The starting design was a 119-residue nanobody set against the helices of FliS, a flagellar secretion chaperone from Gammaproteobacteria. All structures and binding outcomes here were computed, and none was measured.

Target: MAVQKTKAALIMEAQAADMTAHQVISLLLEGALERVGQAKYCISSGNTEDKALLFGKIIAIINGLRNSLDLAAGGEIAQNLDGLYDYMANRVGDAATTEEYAVMNEIEALLLEIKCGWDDIAMGQQQEKMTA

Starting binder: QVQLVESGGGLVQAGGSLRLSCAASGITLSIYDTGWYRQAPGKERELVAGIIGLGGNTYYADSVKGRFTISRDNAKNTVYLQMNSLKPEDTAVYYCAAEGLASPELQYWGQGTQVTVSS

Here is the predicted structure of the unmutated complex.
């Protein structure tokens, strides 16, 4: 156990154990942030092919986050997030007609705000719902 | 160990169809950023299509939109690429790859399958 690689062990453990919906959403938010960082690097270095790929991945993750919302049960918070994710996906999709690096900074800030709020809720719920 | 095994490549006439499969062992594809890449002789590897997360949202290179469809069967831990309306410029070795969502350094690649589209 102690000799397993940490990241590989975490992924294998997720396969073998039930991940909560909150853990999966947190992973998607982190994945989006990672790709925004990579896209900023591609913009600065002039790597147009990898930039276009990363924009597509970012949009796909944002749409996945949007599709995970329970609008019926989640009330005003879910409705606000739905609108925000829609805005973000459109903003990335239109980035080529504006300043792309500035768009990436905006998306990064929004994702960080969402992630901070999401992790706080999951931590509180995790403590309440642990059945250990 | 992690393995990605591609199959379904071959020779097909222009306008034809092929379906590629990528079977995974050692990882669960539904928590990875999984996709198909291709490399023609003398060209750089390029994205074709990908599928990401539990929701299975997809993304495509502009050159294949409307012709190719990526899908995933979670029970079989397998990703598919349905390629329709094939053109000679689609000729390439097609690779399946899986990348960690939050850890992009975790990358696994298949050995590739040849697709040849004749005029």

Numbering is sequential along each chain, not by an antibody scheme. The binder's D33 in CDR1 formed salt bridges with target R35 and K57, and its E99 in CDR3 also paired with R35. Nearby, binder L101 lay against target L27 and L28, while CDR2 covered target V24, A60 and I61. This design was the first baseline, and replacements were carried forward only when predicted binding improved.

## Mutant 1: D33→A/E99→Q

With D33→A/E99→Q, the baseline was predicted to remain by far the better binder. The pair removed the acids facing target R35 and K57, and the mutant could not be placed reliably. Lost charge pairing was a plausible cause, though neither replacement was tested alone.

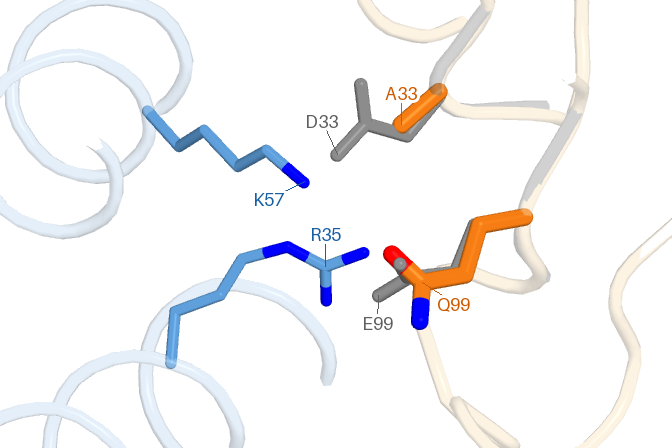
D33→A/E99→Q laid onto the baseline pose, with old side chains gray, new ones orange, and target R35 and K57 blue. Dashes in these pictures mark polar contacts in a single prediction; a bond that most other predictions lack is treated as absent in the text.

## Mutant 2: T28→K/S103→T

Given T28→K/S103→T, the binder was expected to bind about as before. The old residues only grazed target Q15 and K7. In CDR1, K28 now met target A17, and in CDR3, T103 touched target L10 and hydrogen-bonded to E13. These new contacts brought no evident gain.

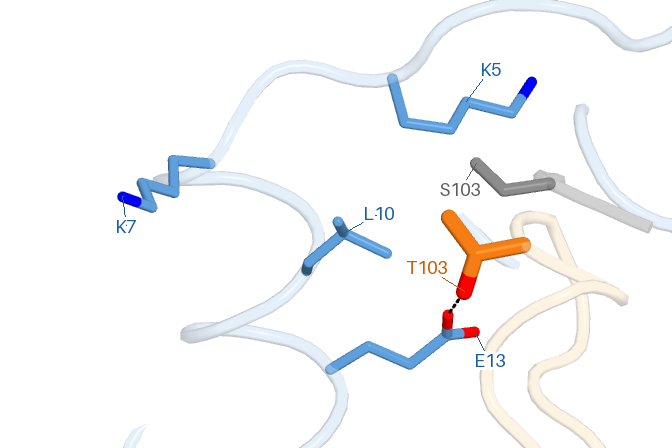
S103→T beside target K5, K7, L10 and E13.

## Mutant 3: D33→Q/P104→N

Set against the baseline, D33→Q/P104→N bound far more weakly in the prediction, and no dependable pose emerged. Glutamine lacks the charge that had paired with target R35 and K57, while asparagine may have loosened CDR3 where proline had rested on target E34.

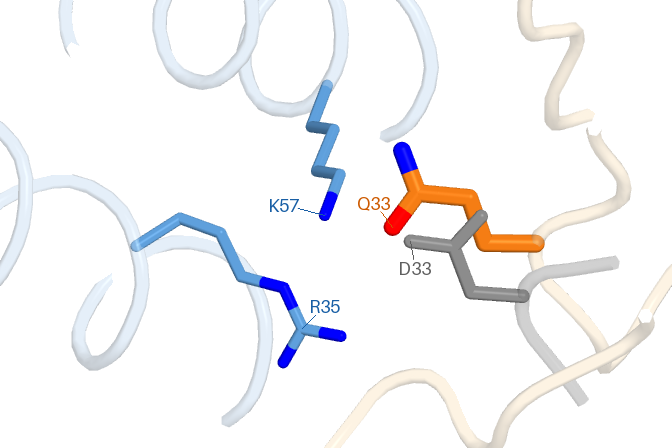
D33→Q beside target R35 and K57.

## Mutant 4: L54→W/G55→Y

L54→W/G55→Y improved predicted binding and became the baseline. In CDR2, W54 kept leucine's contact with target V24. Glycine had made no lasting contact, whereas Y55 reached target L28, G64, N67 and S68. Its ring probably filled room left by the tiny G64, although the tryptophan may also have contributed.

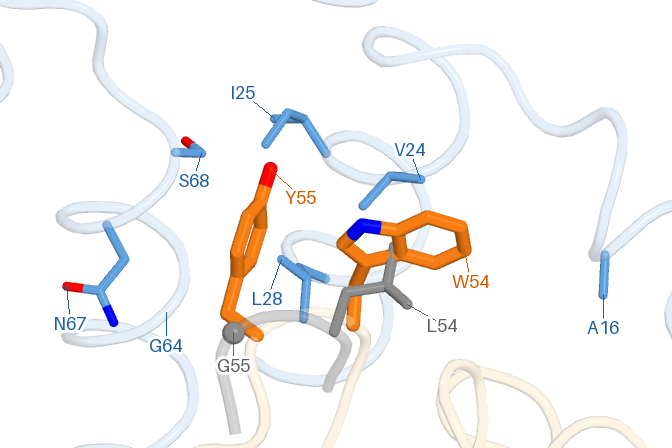
L54→W/G55→Y among target V24, L28, G64, N67 and S68.

## Mutant 5: D33→S/G100→T

In the model, D33→S/G100→T left the binder far worse at binding, with its placement uncertain. Serine gave up the salt bridges to target R35 and K57. Threonine added a branched side chain where a CDR3 glycine had brushed R35, possibly straining the loop.

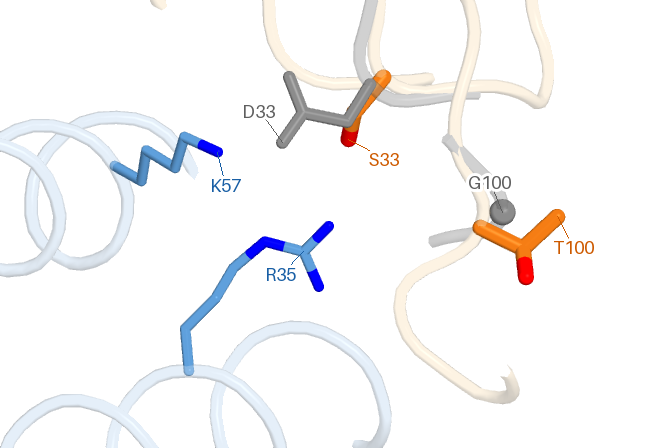
D33→S/G100→T laid onto the baseline pose near target R35 and K57.

## Mutant 6: Y32→L/Y108→F

Y32→L/Y108→F was predicted to outperform the baseline and was carried forward. Neither tyrosine had a steady contact in that baseline, nor did the new F108 in CDR3. Binder L32, however, met target A14, as did I27 and the backbone of T28, while the G26 backbone bonded to target Q15. Closer seating of CDR1 may have outweighed the packing lost at target G31, L53 and A60.

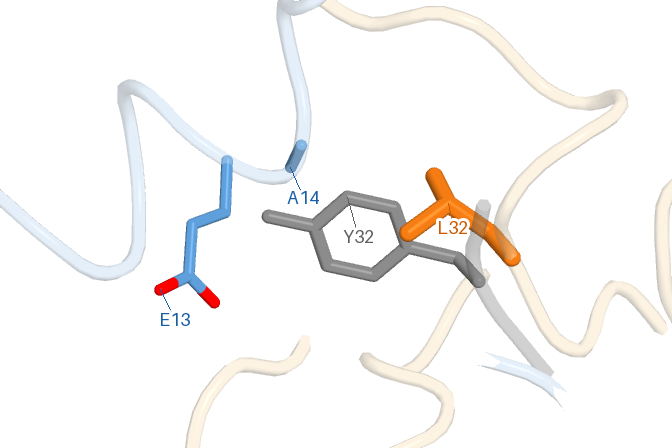
Y32→L beside target E13 and A14.

## Mutant 7: D33→S/Y55→G

With D33→S/Y55→G, the binder was expected to bind far worse. The salt bridges from D33 vanished, along with the ring's packing around target L28 and G64. The pose shifted, and CDR1 lost bonds to target A14 and Q15. Binder E99 picked up target K57, apparently without making up the loss.

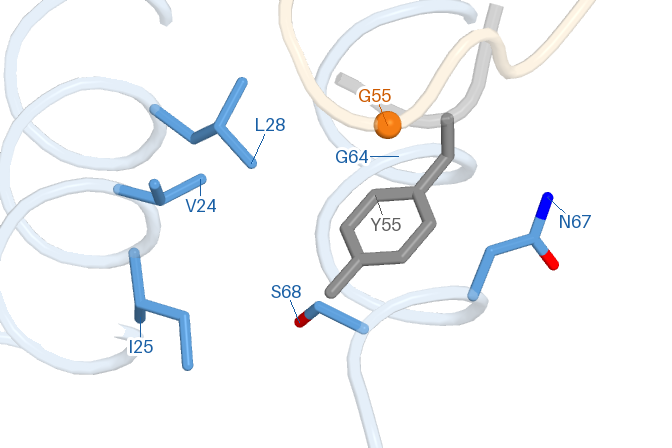
Y55→G beside target L28, G64, N67 and S68.

## Mutant 8: G26→A/L101→F

Compared with the baseline, G26→A/L101→F was computed to bind far more weakly, and gave no trustworthy pose. Binder G26 had bonded through its backbone to target Q15, while L101 had touched target L27 and bonded to R35. Phenylalanine may have been too bulky there, or alanine may have distorted CDR1.

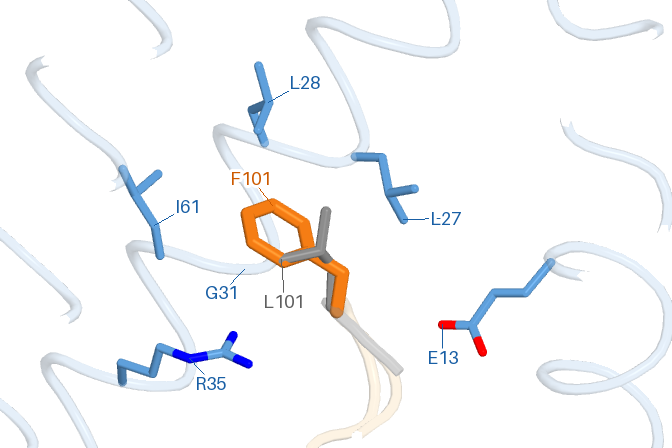
L101→F among target L27, L28, G31, R35 and I61.

## Mutant 9: I31→F/D33→Y

I31→F/D33→Y greatly impaired predicted binding. In CDR1, F31 retained target A16 and M19 but lost A14, and Y33 traded salt bridges for packing on target K57 and A60. The binder shifted and gained framework contacts, perhaps because the rings did not fit the earlier pose.

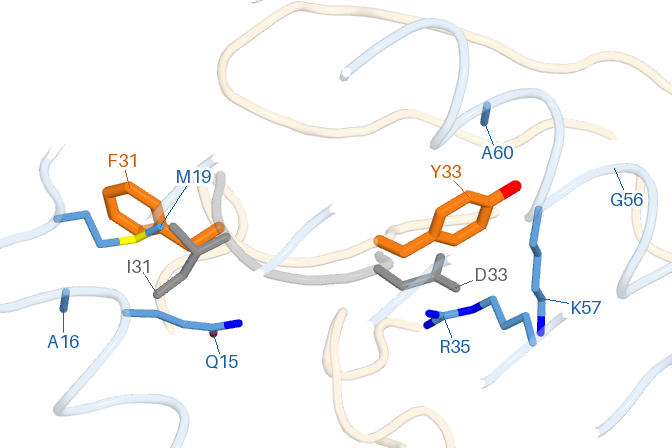
I31→F/D33→Y near target A16, M19, R35, K57 and A60.

## Mutant 10: T28→I/Y55→W

As modelled, T28→I/Y55→W made a much poorer binder. Its I28 kept the backbone bond to target A14 but exchanged threonine's hydrogen bond to A16 for packing. Its W55 gained target V24 and I25 but left G64. The lost bond or an oversized ring could have mattered, but the contacts did not explain so large a drop.

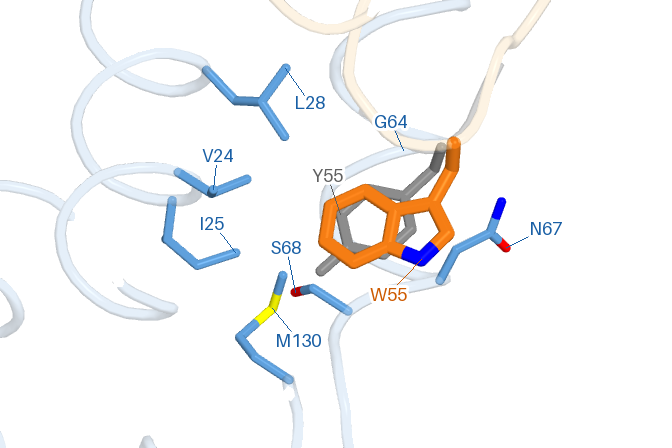
Y55→W among target V24, I25, L28, G64, N67 and S68.

## Mutant 11: Y55→F/Y59→L

Y55→F/Y59→L roughly matched the baseline in predicted binding and was not kept. Binder F55 still covered target L28, G64 and S68, exchanging N67 for V24 and I25. Also in CDR2, L59 kept target K57 and added G56. Neither tyrosine's hydroxyl therefore seemed essential.

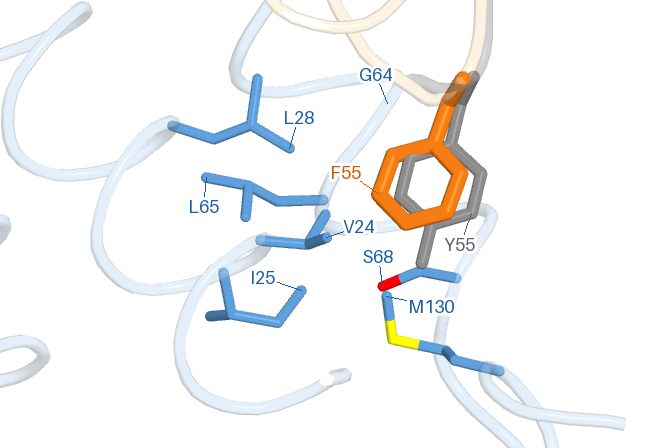
Y55→F among target V24, I25, L28, G64 and S68.

## Mutant 12: D33→M/N57→G

Given D33→M/N57→G, the binder was expected to bind better, and it became the baseline. Its M33 lost the salt bridges but lay against target K57 and I61. In CDR2, N57 had touched target A60 and N63 and bonded to the G64 backbone, whereas glycine only skimmed them. The pose shifted, moving CDR1 from target A14 and Q15 to E13.

Every earlier mutant lacking D33 had fared badly, yet the acid proved dispensable here. Flexible, nonpolar methionine and the room freed by glycine may together have allowed a different fit.

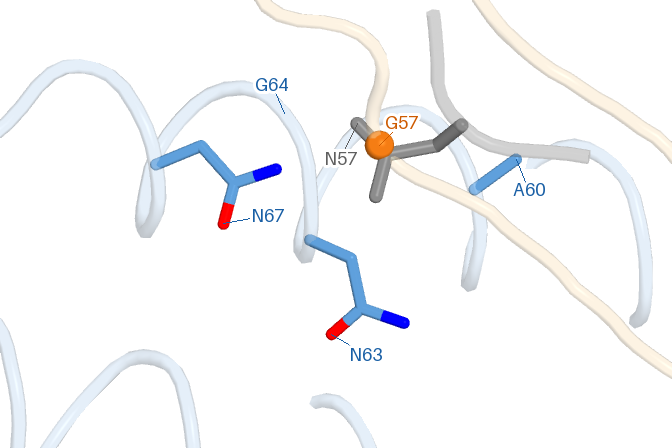
N57→G beside target A60, N63, G64 and N67.

## Mutant 13: Y55→G/G100→R

Against the new baseline, Y55→G/G100→R was predicted to bind more weakly. The backbone bonds to target N67 and R35 survived, but the ring's packing disappeared, arginine added no contact, and CDR1 let go of target E13. The emptied site beside target L28 and G64 was the likelier cause.

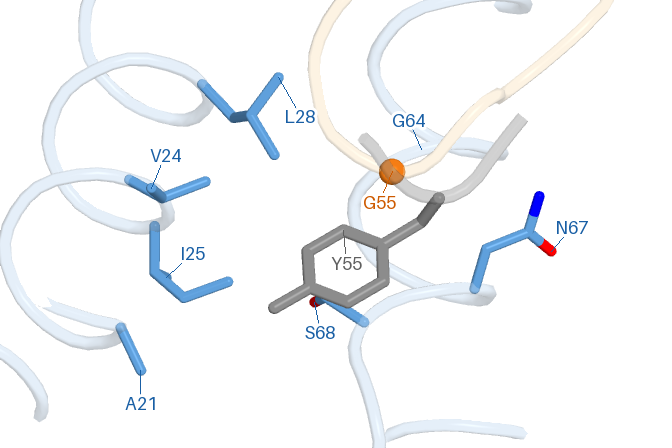
Y55→G near target I25, L28, G64, N67 and S68.

## Mutant 14: L101→I/L106→W

L101→I/L106→W made little difference to computed binding, so the baseline stood. In CDR3, I101 lost target I61 but held L27, L28 and the bond to R35. Binder W106 covered target K5, A8 and M12 just as leucine had, suggesting room for a larger nonpolar group.

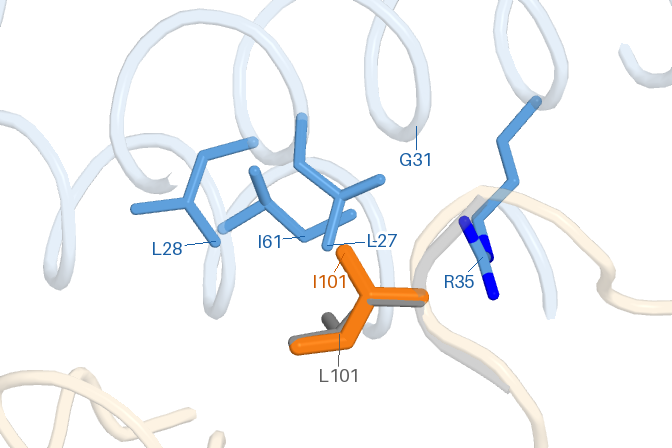
L101→I among target L27, L28, G31, R35 and I61.

## Mutant 15: G100→D/L101→I

In the model, G100→D/L101→I left binding about level and was not adopted. Binder D100 added contact with target M12, I101 again lost target I61, and the backbone bonds to target R35 persisted. Such bonds need no particular side chain, which may explain the tolerance.

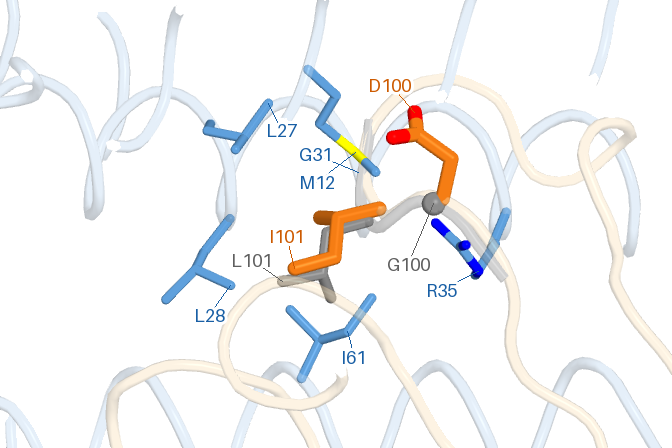
G100→D/L101→I near target M12, L27, L28, R35 and I61.

## The final design and what the predictions favored

Mutant 12 was the best overall: QVQLVESGGGLVQAGGSLRLSCAASGITLSILMTGWYRQAPGKERELVAGIIGWYGGTYYADSVKGRFTISRDNAKNTVYLQMNSLKPEDTAVYYCAAEGLASPELQFWGQGTQVTVSS

It carried Y32→L/D33→M/L54→W/G55→Y/N57→G/Y108→F and was predicted to bind far better than the start, with a confidently modelled interface.

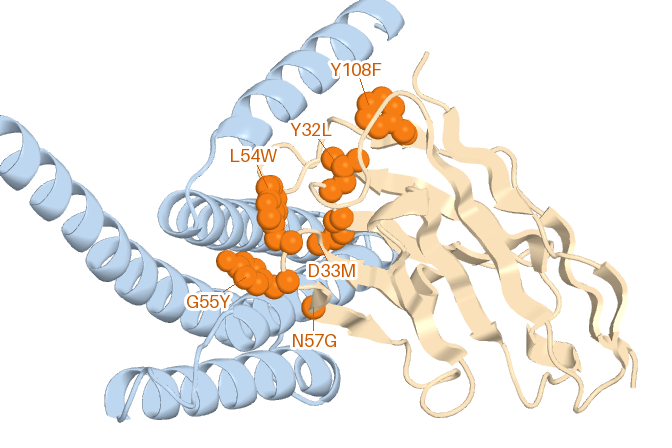
The final complex, with the target pale blue, the binder pale orange, and side chains that differ from the start as orange spheres.

The predictions favored nonpolar cover for target V24, L27, L28, I61 and G64, supplied by binder I52, W54, Y55 and L101. Position 55 suited tyrosine or phenylalanine, and position 101 leucine or isoleucine. Near target M12, leucine served at binder position 32, and leucine or tryptophan at 106. Target R35 and K57 had an acidic partner in every baseline, first binder D33 and finally E99, while the CDR3 backbone also held R35.

The predictions disfavored mutants with glycine or tryptophan in place of binder Y55, phenylalanine at 31 or 101, or alanine, serine, glutamine or tyrosine at 33. Because replacements came in pairs, these warnings remained inferences. At position 33, the favored choices were to keep aspartate or, better, to combine methionine with glycine at 57 while leaving E99 to meet the target's positive charges.